# Two helices on a helix-and-loop surface: a minibinder for a BC1872 family protein

## The surface being covered

The binder covers a patch of the target built from helices and the loops that join them. The helices offer small and greasy residues, with some positive charge among them. The loops add more greasy side chains and exposed backbone. The target is a BC1872 family protein from Brevibacillus.

Target sequence: MTEQQIIKTLATKVMGWRIDTPYWSKKTVWVKSSTQYDWIENWNPLENIADAWMIVEKFKNGDPILRAKFAVFLPVLIYEIEPKAICEAAMKVVEM

The binder is a 78-residue minibinder that lays two helices across this patch.

Starting binder sequence: MDEEEKFVKELKEKAEKYAKAIDVYMERLKELKKNHPDSPDVDYVEGALKYNKDSMDFLMAVAEAMEKKRKEKEKKKQ

Folding the sequences together gives this model.
């Protein structure tokens, strides 16, 4: 999988966002809600810890079984919990 | 059924890894508070302990809940 494919999968399958390209714009956006949009390139959980932490929070506030599956794939040591480790754990849950 | 039992085993095994890390961090914290009480490492180790304890407790709670539901299902089959 490419990094863009990973980001798209996490945005849609974990965050529940929809992808759209508005008629009047050549740029693709994440539709996060009926009133929230963001340029697709403004979210990169593979490199940005704040973006990756949104994934952590999504699992934390969701189904306890999915949260537990995600937690099994996370590192035990807190200093090893970096953006790529978070995304890898999330991808393993999604691929289940 | 094998999938559910395997997952419960994975939860417990991961919780044991957190428990081992907790023991290491508790010993480190004891040394830090004795020898370097004003070190910023005290806050770091306390944070690591909270993460490990919360993670361990959560994984065990899920494992125990799944086991309880399984035992209730076996009673219904009797």
């Amino acid at each position: 999988m490419t990094e863009q494919q990973i980001i798209k999968t996490l945005a849609t399958k974990v965050m529940g966002w929809r992808i759209d390209t508005p008629y009047w714009s050549k740029k693709t956006v994440w539709v996060k809600s009926s009133t929230q949009y963001d340029w697709i390139e403004n979210w990169n959980p593979l490199e940005n810890i704040a973006d990756a932490w949104m994934i952590v929070e999504k699992f934390k506030n969701g189904d306890p079984i999915l949260r537990a599956k995600f937690a099994v794939f996370l590192p035990v040591l807190i200093y090893e919990i970096e953006p790529k480790a978070i995304c890898e754990a999330a991808m393993k849950v999604v691929e289940m | 059924m094998d999938e559910e039992e395997k997952f419960v085993k994975e939860l417990k095994e991961k919780a044991e890894k957190y428990a081992k890390a907790i023991d290491v961090y508790m010993e480190r914290l004891k040394e830090l508070k004795k020898n370097h009480p004003d070190s910023p490492d005290v806050d770091y180790v306390e944070g690591a302990l909270k993460y490990n304890k919360d993670s361990m407790d959560f994984l065990m709670a899920v494992a125990e809940a799944m086991e309880k539901k399984r035992k209730e299902k076996e009673k219904k089959k009797q």

On the target's helices, P64, I65, R67, A68, K69 and V72 form one side of the site. L74, P75, V76 and I81 lie in loops, with I78 in a helix close by. The binder's helix 1 brings F7, L11, K14 and Y18, and its helix 2 brings Y44, Y51, F58, L59, V62 and M66. Every structure and every verdict on binding below is computed from a modelled interface; none is a measurement.

## The A68 helix and the I78 corner

Problem: F7 sits near the start of the binder's helix 1. Does F7M leave predicted binding unchanged?

Solution: No, predicted binding goes down. The binder's F7 packs against the target's A68 and K69. M7 keeps K69 but trades A68 for I65. Losing the flat aromatic ring probably costs some of the fit here. F7 stays.

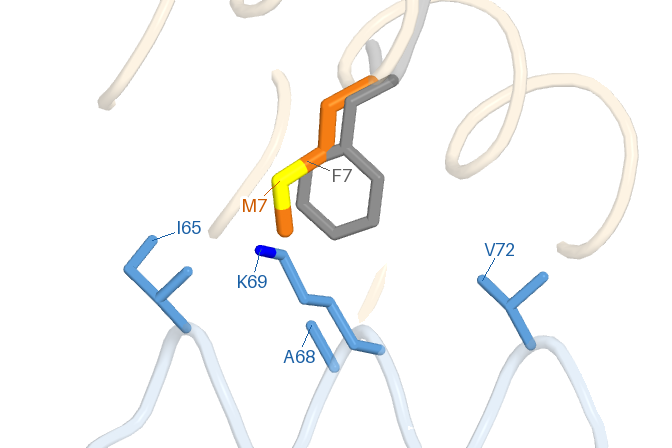
The binder's F7M swap (old side chain gray, new one orange) beside the target's I65, A68, K69 and V72 (blue). In every panel, a dashed line is a polar contact in that particular model; some don't hold up in repeat predictions, and the text doesn't count them.

Problem: Y51 is in the middle of the binder's helix 2. Does Y51V raise, lower or preserve predicted binding to the target?

Solution: It lowers it. Y51 hydrogen-bonds to the backbone of the target's P75 and packs on I78 and I81. V51 makes no lasting contact, and the binder's Y44 also loses its hold on I78. Valine is likely too small to replace the tyrosine, and it has no hydroxyl. Y51 stays.

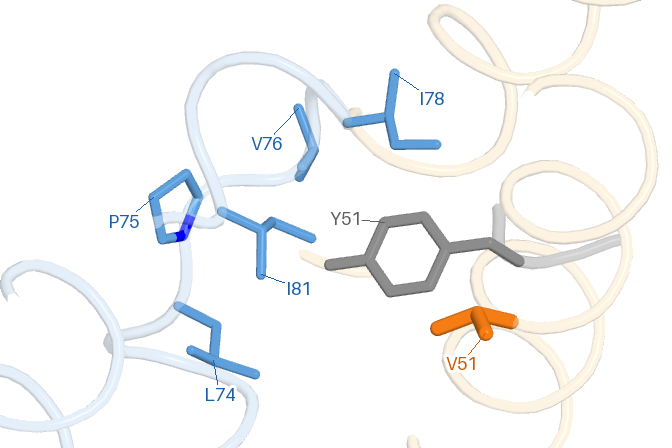
The binder's Y51V swap, with the target's L74, P75, V76, I78 and I81.

Problem: This round changes both helices at once, with F7N + K17T + G47K + F58W. Can you tell me whether the set improves or worsens predicted binding?

Solution: It worsens it, by a wide margin. In the best design so far, F7 packs on the target's A68 and K69, and F58 on P64, R67 and A68, while K17 and G47 only graze V76 and I78. The model can't place the new side chains reliably, so the contacts don't explain the drop. Polar asparagine in place of F7 may contribute, but nothing here separates the four swaps. None is kept.

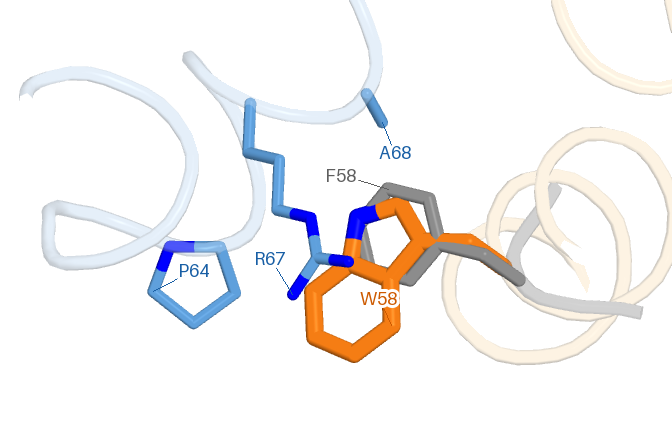
The binder's F58W swap, with the target's P64, R67 and A68.

Problem: Next come K14A + K17F + Y25H + F58Y, three on helix 1 and one on helix 2. Does this variant show enhanced predicted affinity over the best design so far?

Solution: No, it is much diminished. K14 hydrogen-bonds to the backbone of the target's V72 and L74 and packs on V72 and V76. F58 covers P64, R67 and A68, and K17 and Y25 add light touches. Again the new side chains have no dependable placement. Alanine can't make K14's hydrogen bonds, which may be part of the loss, but the swaps came together. All four are dropped.

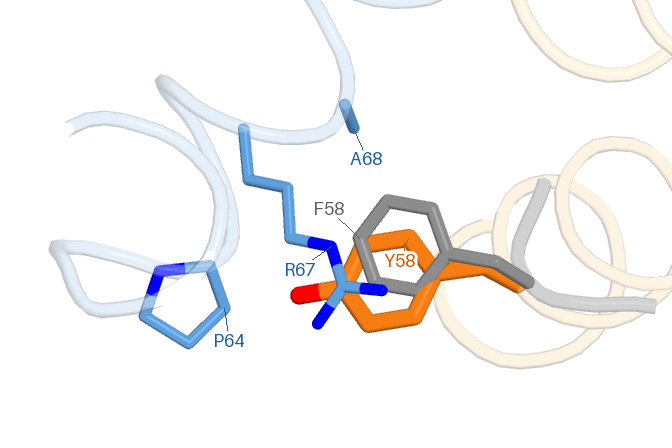
The binder's F58Y swap, with the target's P64, R67 and A68.

## The backbone at V72 and L74, and V76 beyond

Problem: K14 lies midway along the binder's helix 1. What is the expected affinity change for K14L alone?

Solution: A large decrease. L14 still packs on the target's V72 and picks up A71, but K14's hydrogen bonds to the backbone of V72 and L74 are gone. The binder's Y51 also loses its bond to P75, while K17 gains packing on V76. The likely reason is that leucine offers grease where the exposed backbone wants a polar partner. K14 stays.

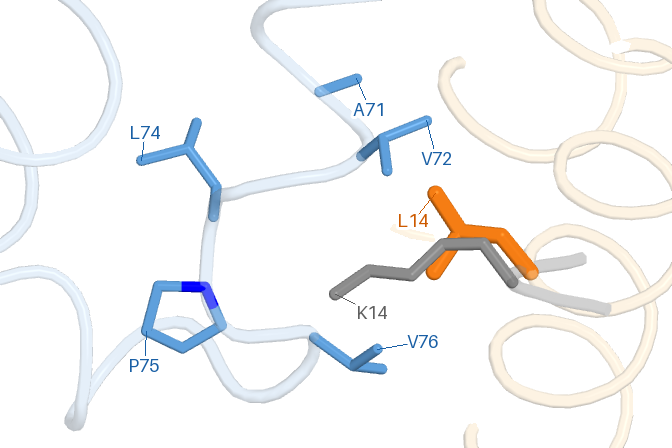
The binder's K14L swap, with the target's A71, V72, L74, P75 and V76.

Problem: Y18 sits one helical turn further along. Could you be kind and say whether, after Y18V, the binder is predicted to attach to the target better than before?

Solution: No, it attaches far less well in the prediction. Both Y18 and V18 pack on the target's V76, and the binder's N52 even gains a hydrogen bond to V76's backbone. The contact list therefore doesn't account for the fall. Valine's smaller surface is one possible cause. Y18 stays.

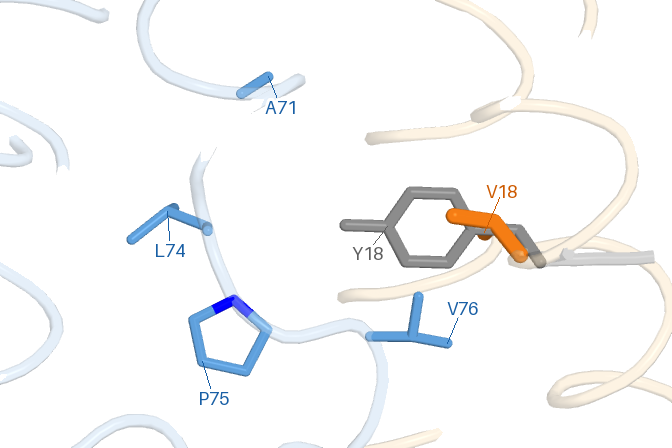
The binder's Y18V swap, with the target's A71, L74, P75 and V76.

## The I65 end and the A68 groove

Problem: M66 sits toward the far end of the binder's helix 2. Does M66F leave predicted binding unchanged?

Solution: No, predicted binding goes down. M66 and F66 both pack on the target's I65, so the contacts look alike and don't explain the result. A stiffer ring may simply suit this spot less than a flexible methionine. M66 stays.

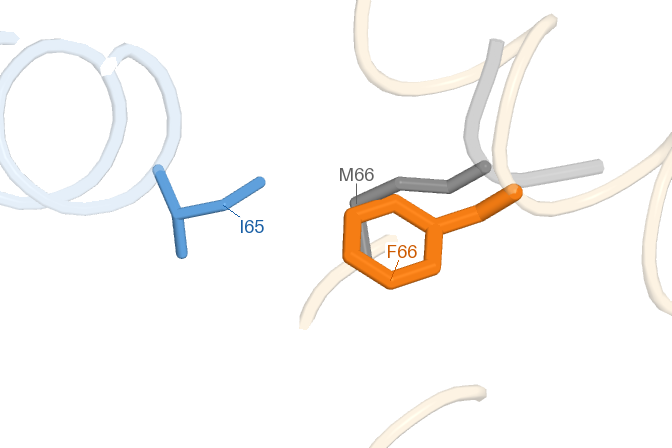
The binder's M66F swap, with the target's I65.

Problem: L11F + Y44M + F58L + L59I reshuffles greasy side chains on both helices. Does the set raise, lower or preserve predicted binding?

Solution: It lowers it sharply. L11 and L59 pack on the target's A68, F58 on P64, R67 and A68, and Y44 on I78. The model gives no trustworthy position for any replacement. All four stay hydrophobic, so greasiness alone seems not to be enough, though which swap hurts is unknown. None is kept.

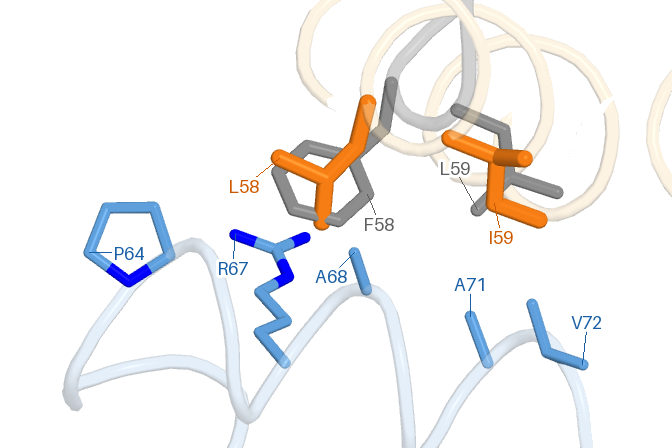
The binder's F58L and L59I swaps, with the target's P64, R67, A68, A71 and V72.

Problem: Back at position 7, F7Y keeps the ring and adds a hydroxyl. Can you tell me whether it improves or worsens predicted binding?

Solution: It worsens it, and heavily. F7 packs on the target's A68 and K69, while Y7 can't be placed with confidence. The added polar group may be unwelcome beside A68, but the model doesn't show why. F7 stays.

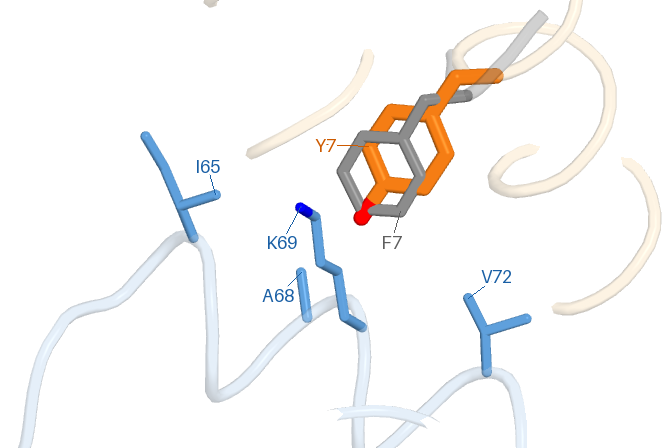
The binder's F7Y swap, with the target's I65, A68, K69 and V72.

Problem: F7I + K14P + Y18A + Y44K alters three helix 1 positions and one on helix 2. Does the variant show enhanced predicted affinity over the best design so far?

Solution: No, it is far weaker in the prediction. The swaps replace F7 on the target's A68 and K69, K14 on V72, L74 and V76, Y18 on V76, and Y44 on I78. None of the new side chains has a reliable pose. Proline tends to break helices, so K14P may disturb helix 1, but its share can't be isolated. All four are dropped.

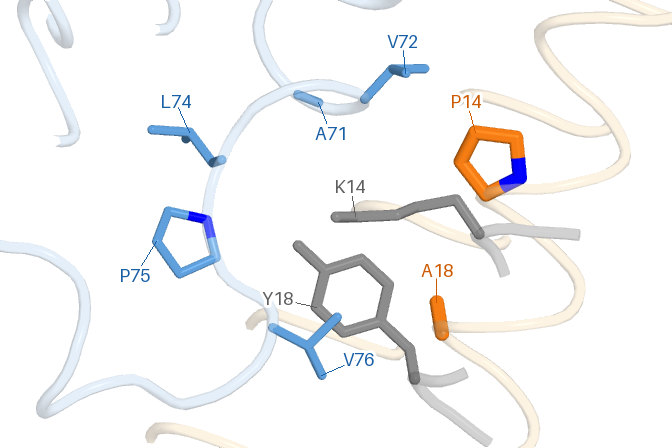
The binder's K14P and Y18A swaps, with the target's A71, V72, L74, P75 and V76.

## Between A71 and the V76 loop

Problem: S55 is on the binder's helix 2, one turn past Y51. What is the expected affinity change for S55Q?

Solution: An increase. S55 has no steady contact with the target, whereas Q55 lightly touches A71 and L74. The longer side chain probably helps by reaching the surface, though such faint contacts are a thin explanation. S55Q is carried forward.

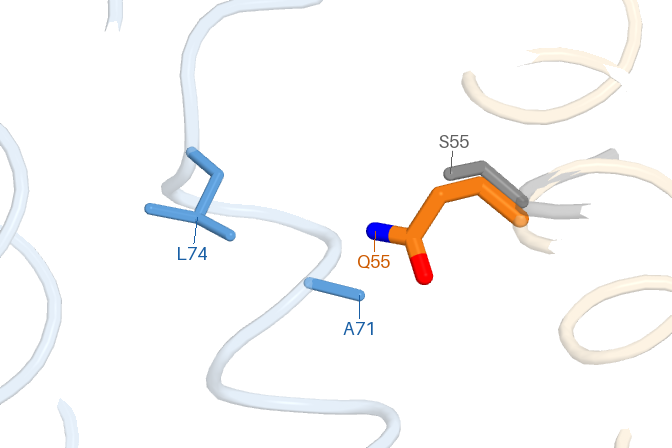
The binder's S55Q swap, with the target's A71 and L74.

Problem: K17 sits beside Y18 on helix 1. Could you be kind and say whether, after K17S, the binder is predicted to attach better than before?

Solution: No, about as before. K17 and S17 both only brush the target's V76. With so little contact at stake, removing the charge and length seems to matter little. K17 stays.

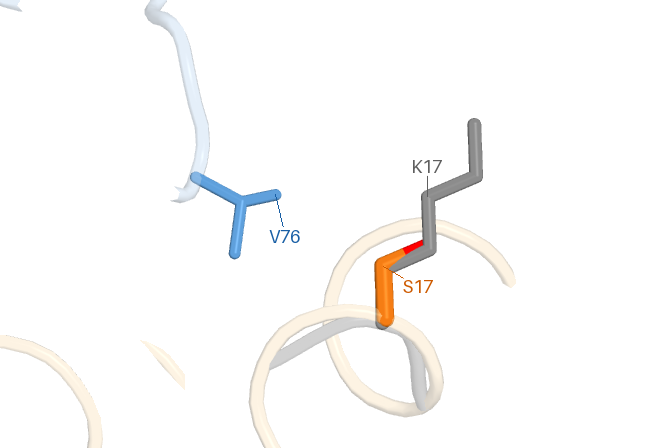
The binder's K17S swap, with the target's V76.

## P64, V76 and the I78 pocket

Problem: F58 is on the binder's helix 2. Does F58Y, on its own this time, leave predicted binding unchanged?

Solution: No, predicted binding goes down. Y58 gains a hydrogen bond to the backbone of the target's P64 and still packs on R67 and A68, but it loses F58's packing on P64. The new bond apparently doesn't repay that loss. F58 stays.

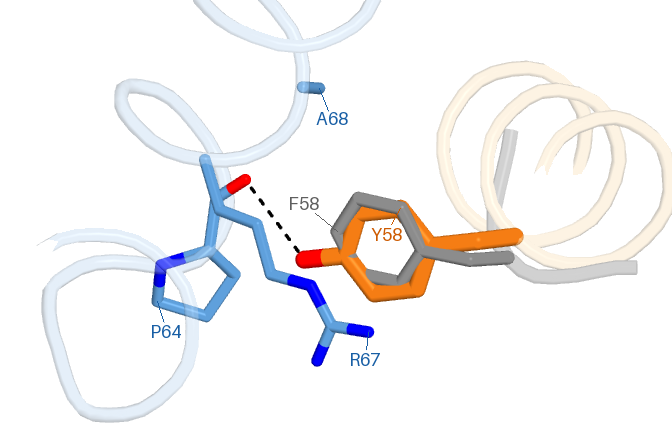
The binder's F58Y swap, with the target's P64, R67 and A68.

Problem: K17R keeps the positive charge on a larger side chain. Does it raise, lower or preserve predicted binding?

Solution: It preserves it. K17 only skims the target's V76, while R17 packs on it properly, yet the prediction hardly moves. Extra contact from a charged side chain on a greasy residue may be worth little. K17 stays.

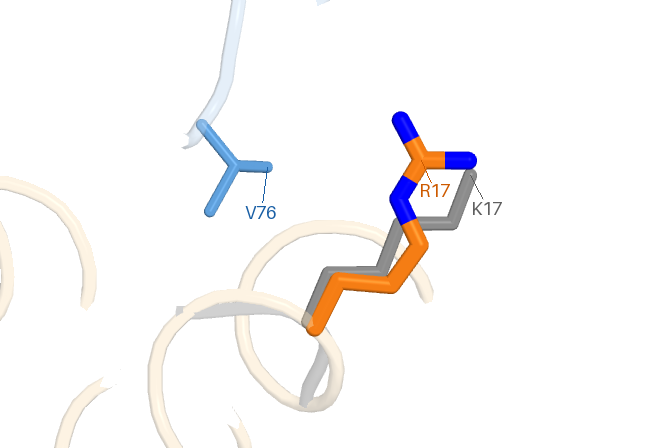
The binder's K17R swap, with the target's V76.

Problem: Y51W puts a larger aromatic at the middle of helix 2. Can you tell me whether it improves or worsens predicted binding?

Solution: It improves it. In the best design so far, Y51 packs on the target's I78 and I81. W51 keeps both and adds W53. The larger aromatic surface probably suits this greasy pocket. Y51W joins S55Q in the best design so far.

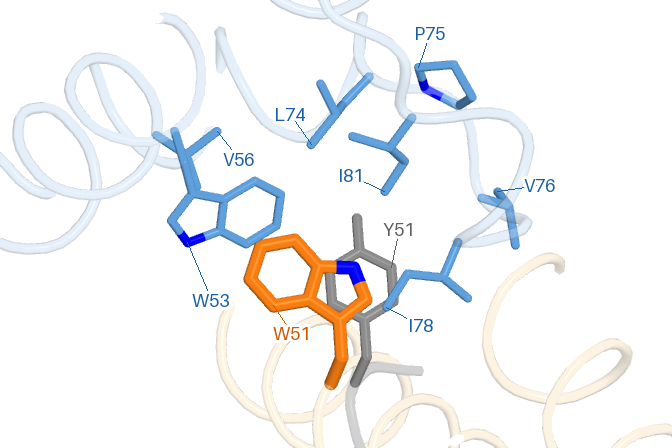
The binder's Y51W swap, with the target's W53, V56, L74, P75, V76, I78 and I81.

## Across both helices

Problem: K17Y + Q55H + L59F + V62Y brings in four ringed side chains. Does the variant show enhanced predicted affinity over the best design so far?

Solution: No, it is greatly diminished. L59 and V62 pack on the target's A68, Q55 lightly touches R67, A71 and L74, and K17 grazes V76. The new side chains can't be placed with confidence. Crowding around A68 is a plausible cause, but the swaps aren't separated. None is kept.

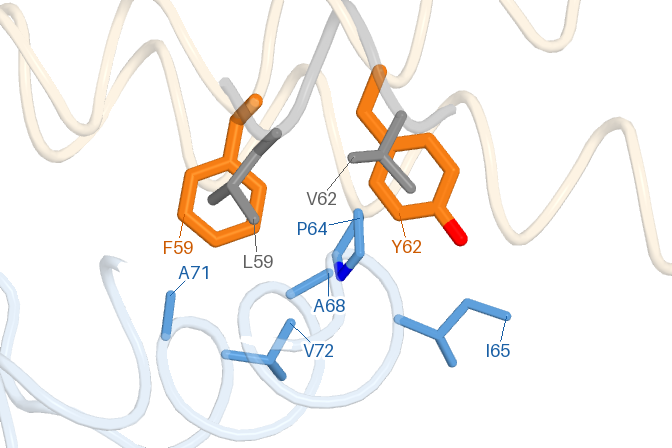
The binder's V62Y and L59F swaps, with the target's P64, I65, A68, A71 and V72.

Problem: E10Q + L11W + A21S + F58H makes three swaps on helix 1 and one on helix 2. What is the expected affinity change?

Solution: An increase. W11 keeps L11's packing on the target's A68 and adds I65. H58 keeps F58's packing on P64, R67 and A68 and adds a hydrogen bond to P64's backbone. Q10 and S21 touch the target as lightly as E10 and A21 did. The binder's V62 gains P64, while F7 loses A68. The added contacts at 11 and 58 may drive the gain, but no round isolates them. All four are carried forward.

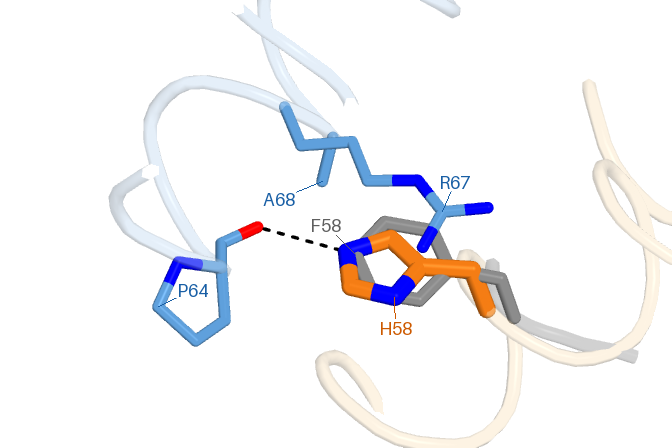
The binder's F58H swap, with the target's P64, R67 and A68.

Problem: F7L + K17V + Y44W + V62A again spans both helices. Could you be kind and say whether the binder is predicted to attach better than before?

Solution: No, it attaches less well in the prediction. A62 only skims the target's A68, whereas V62 packs on both P64 and A68. W44 moves from I78 to Y79, L7 keeps K69, V17 packs on V76, and the binder's W51 gains L74. Alanine's small size may explain part of the loss, but the four swaps came together. None is kept.

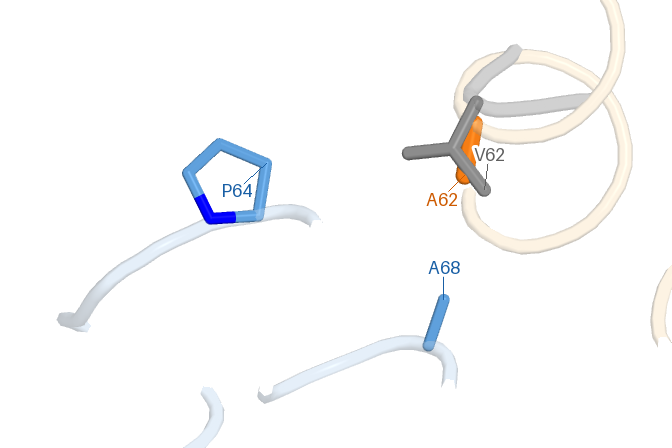
The binder's V62A swap, with the target's P64 and A68.

## The finished interface

The best design overall carries S55Q + Y51W + E10Q + L11W + A21S + F58H, and it is predicted to bind far better than the start.

Final binder sequence: MDEEEKFVKQWKEKAEKYAKSIDVYMERLKELKKNHPDSPDVDYVEGALKWNKDQMDHLMAVAEAMEKKRKEKEKKKQ

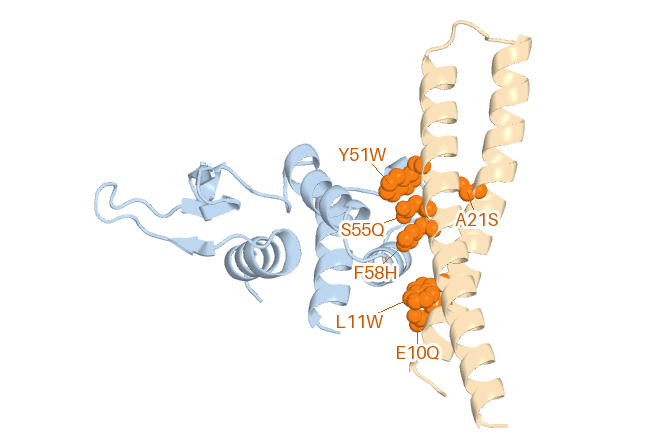
The whole final complex, with the target in pale blue, the binder in pale orange and the changed side chains as orange spheres.

## What this target wants from a binder

The predictions favor a broad greasy face with a few well-placed polar groups. At the I78 and I81 pocket, position 51 wants a large aromatic: tryptophan beats tyrosine, and valine falls short. At the V72 and L74 backbone, position 14 wants lysine, since leucine alone costs a great deal. Position 18 favors tyrosine over valine near V76.

Along the A68 helix, keep phenylalanine at 7, where methionine and tyrosine both do worse alone. Methionine is preferred to phenylalanine at 66, by I65. Tryptophan at 11 and histidine at 58 look promising, but they arrived together with two other swaps. Tyrosine at 58 also bonds to P64's backbone and still does worse than phenylalanine, so that bond is no guarantee.

Glutamine at 55 helps, even with light contacts. Position 17 tolerates serine or arginine, so it is a poor place to look for gains. Leucine at 59, valine at 62 and tyrosine at 44 are best left alone for now, since their replacements failed only in mixed sets. In the final model, the binder's D54 also forms a salt bridge with the target's K60 and R67, a sensible use of acid beside positive charge, though no round tests it.

What to avoid is shrinking the aromatics at 18 and 51, trading away the lysine at 14, and changing several contact residues at once without testing them singly.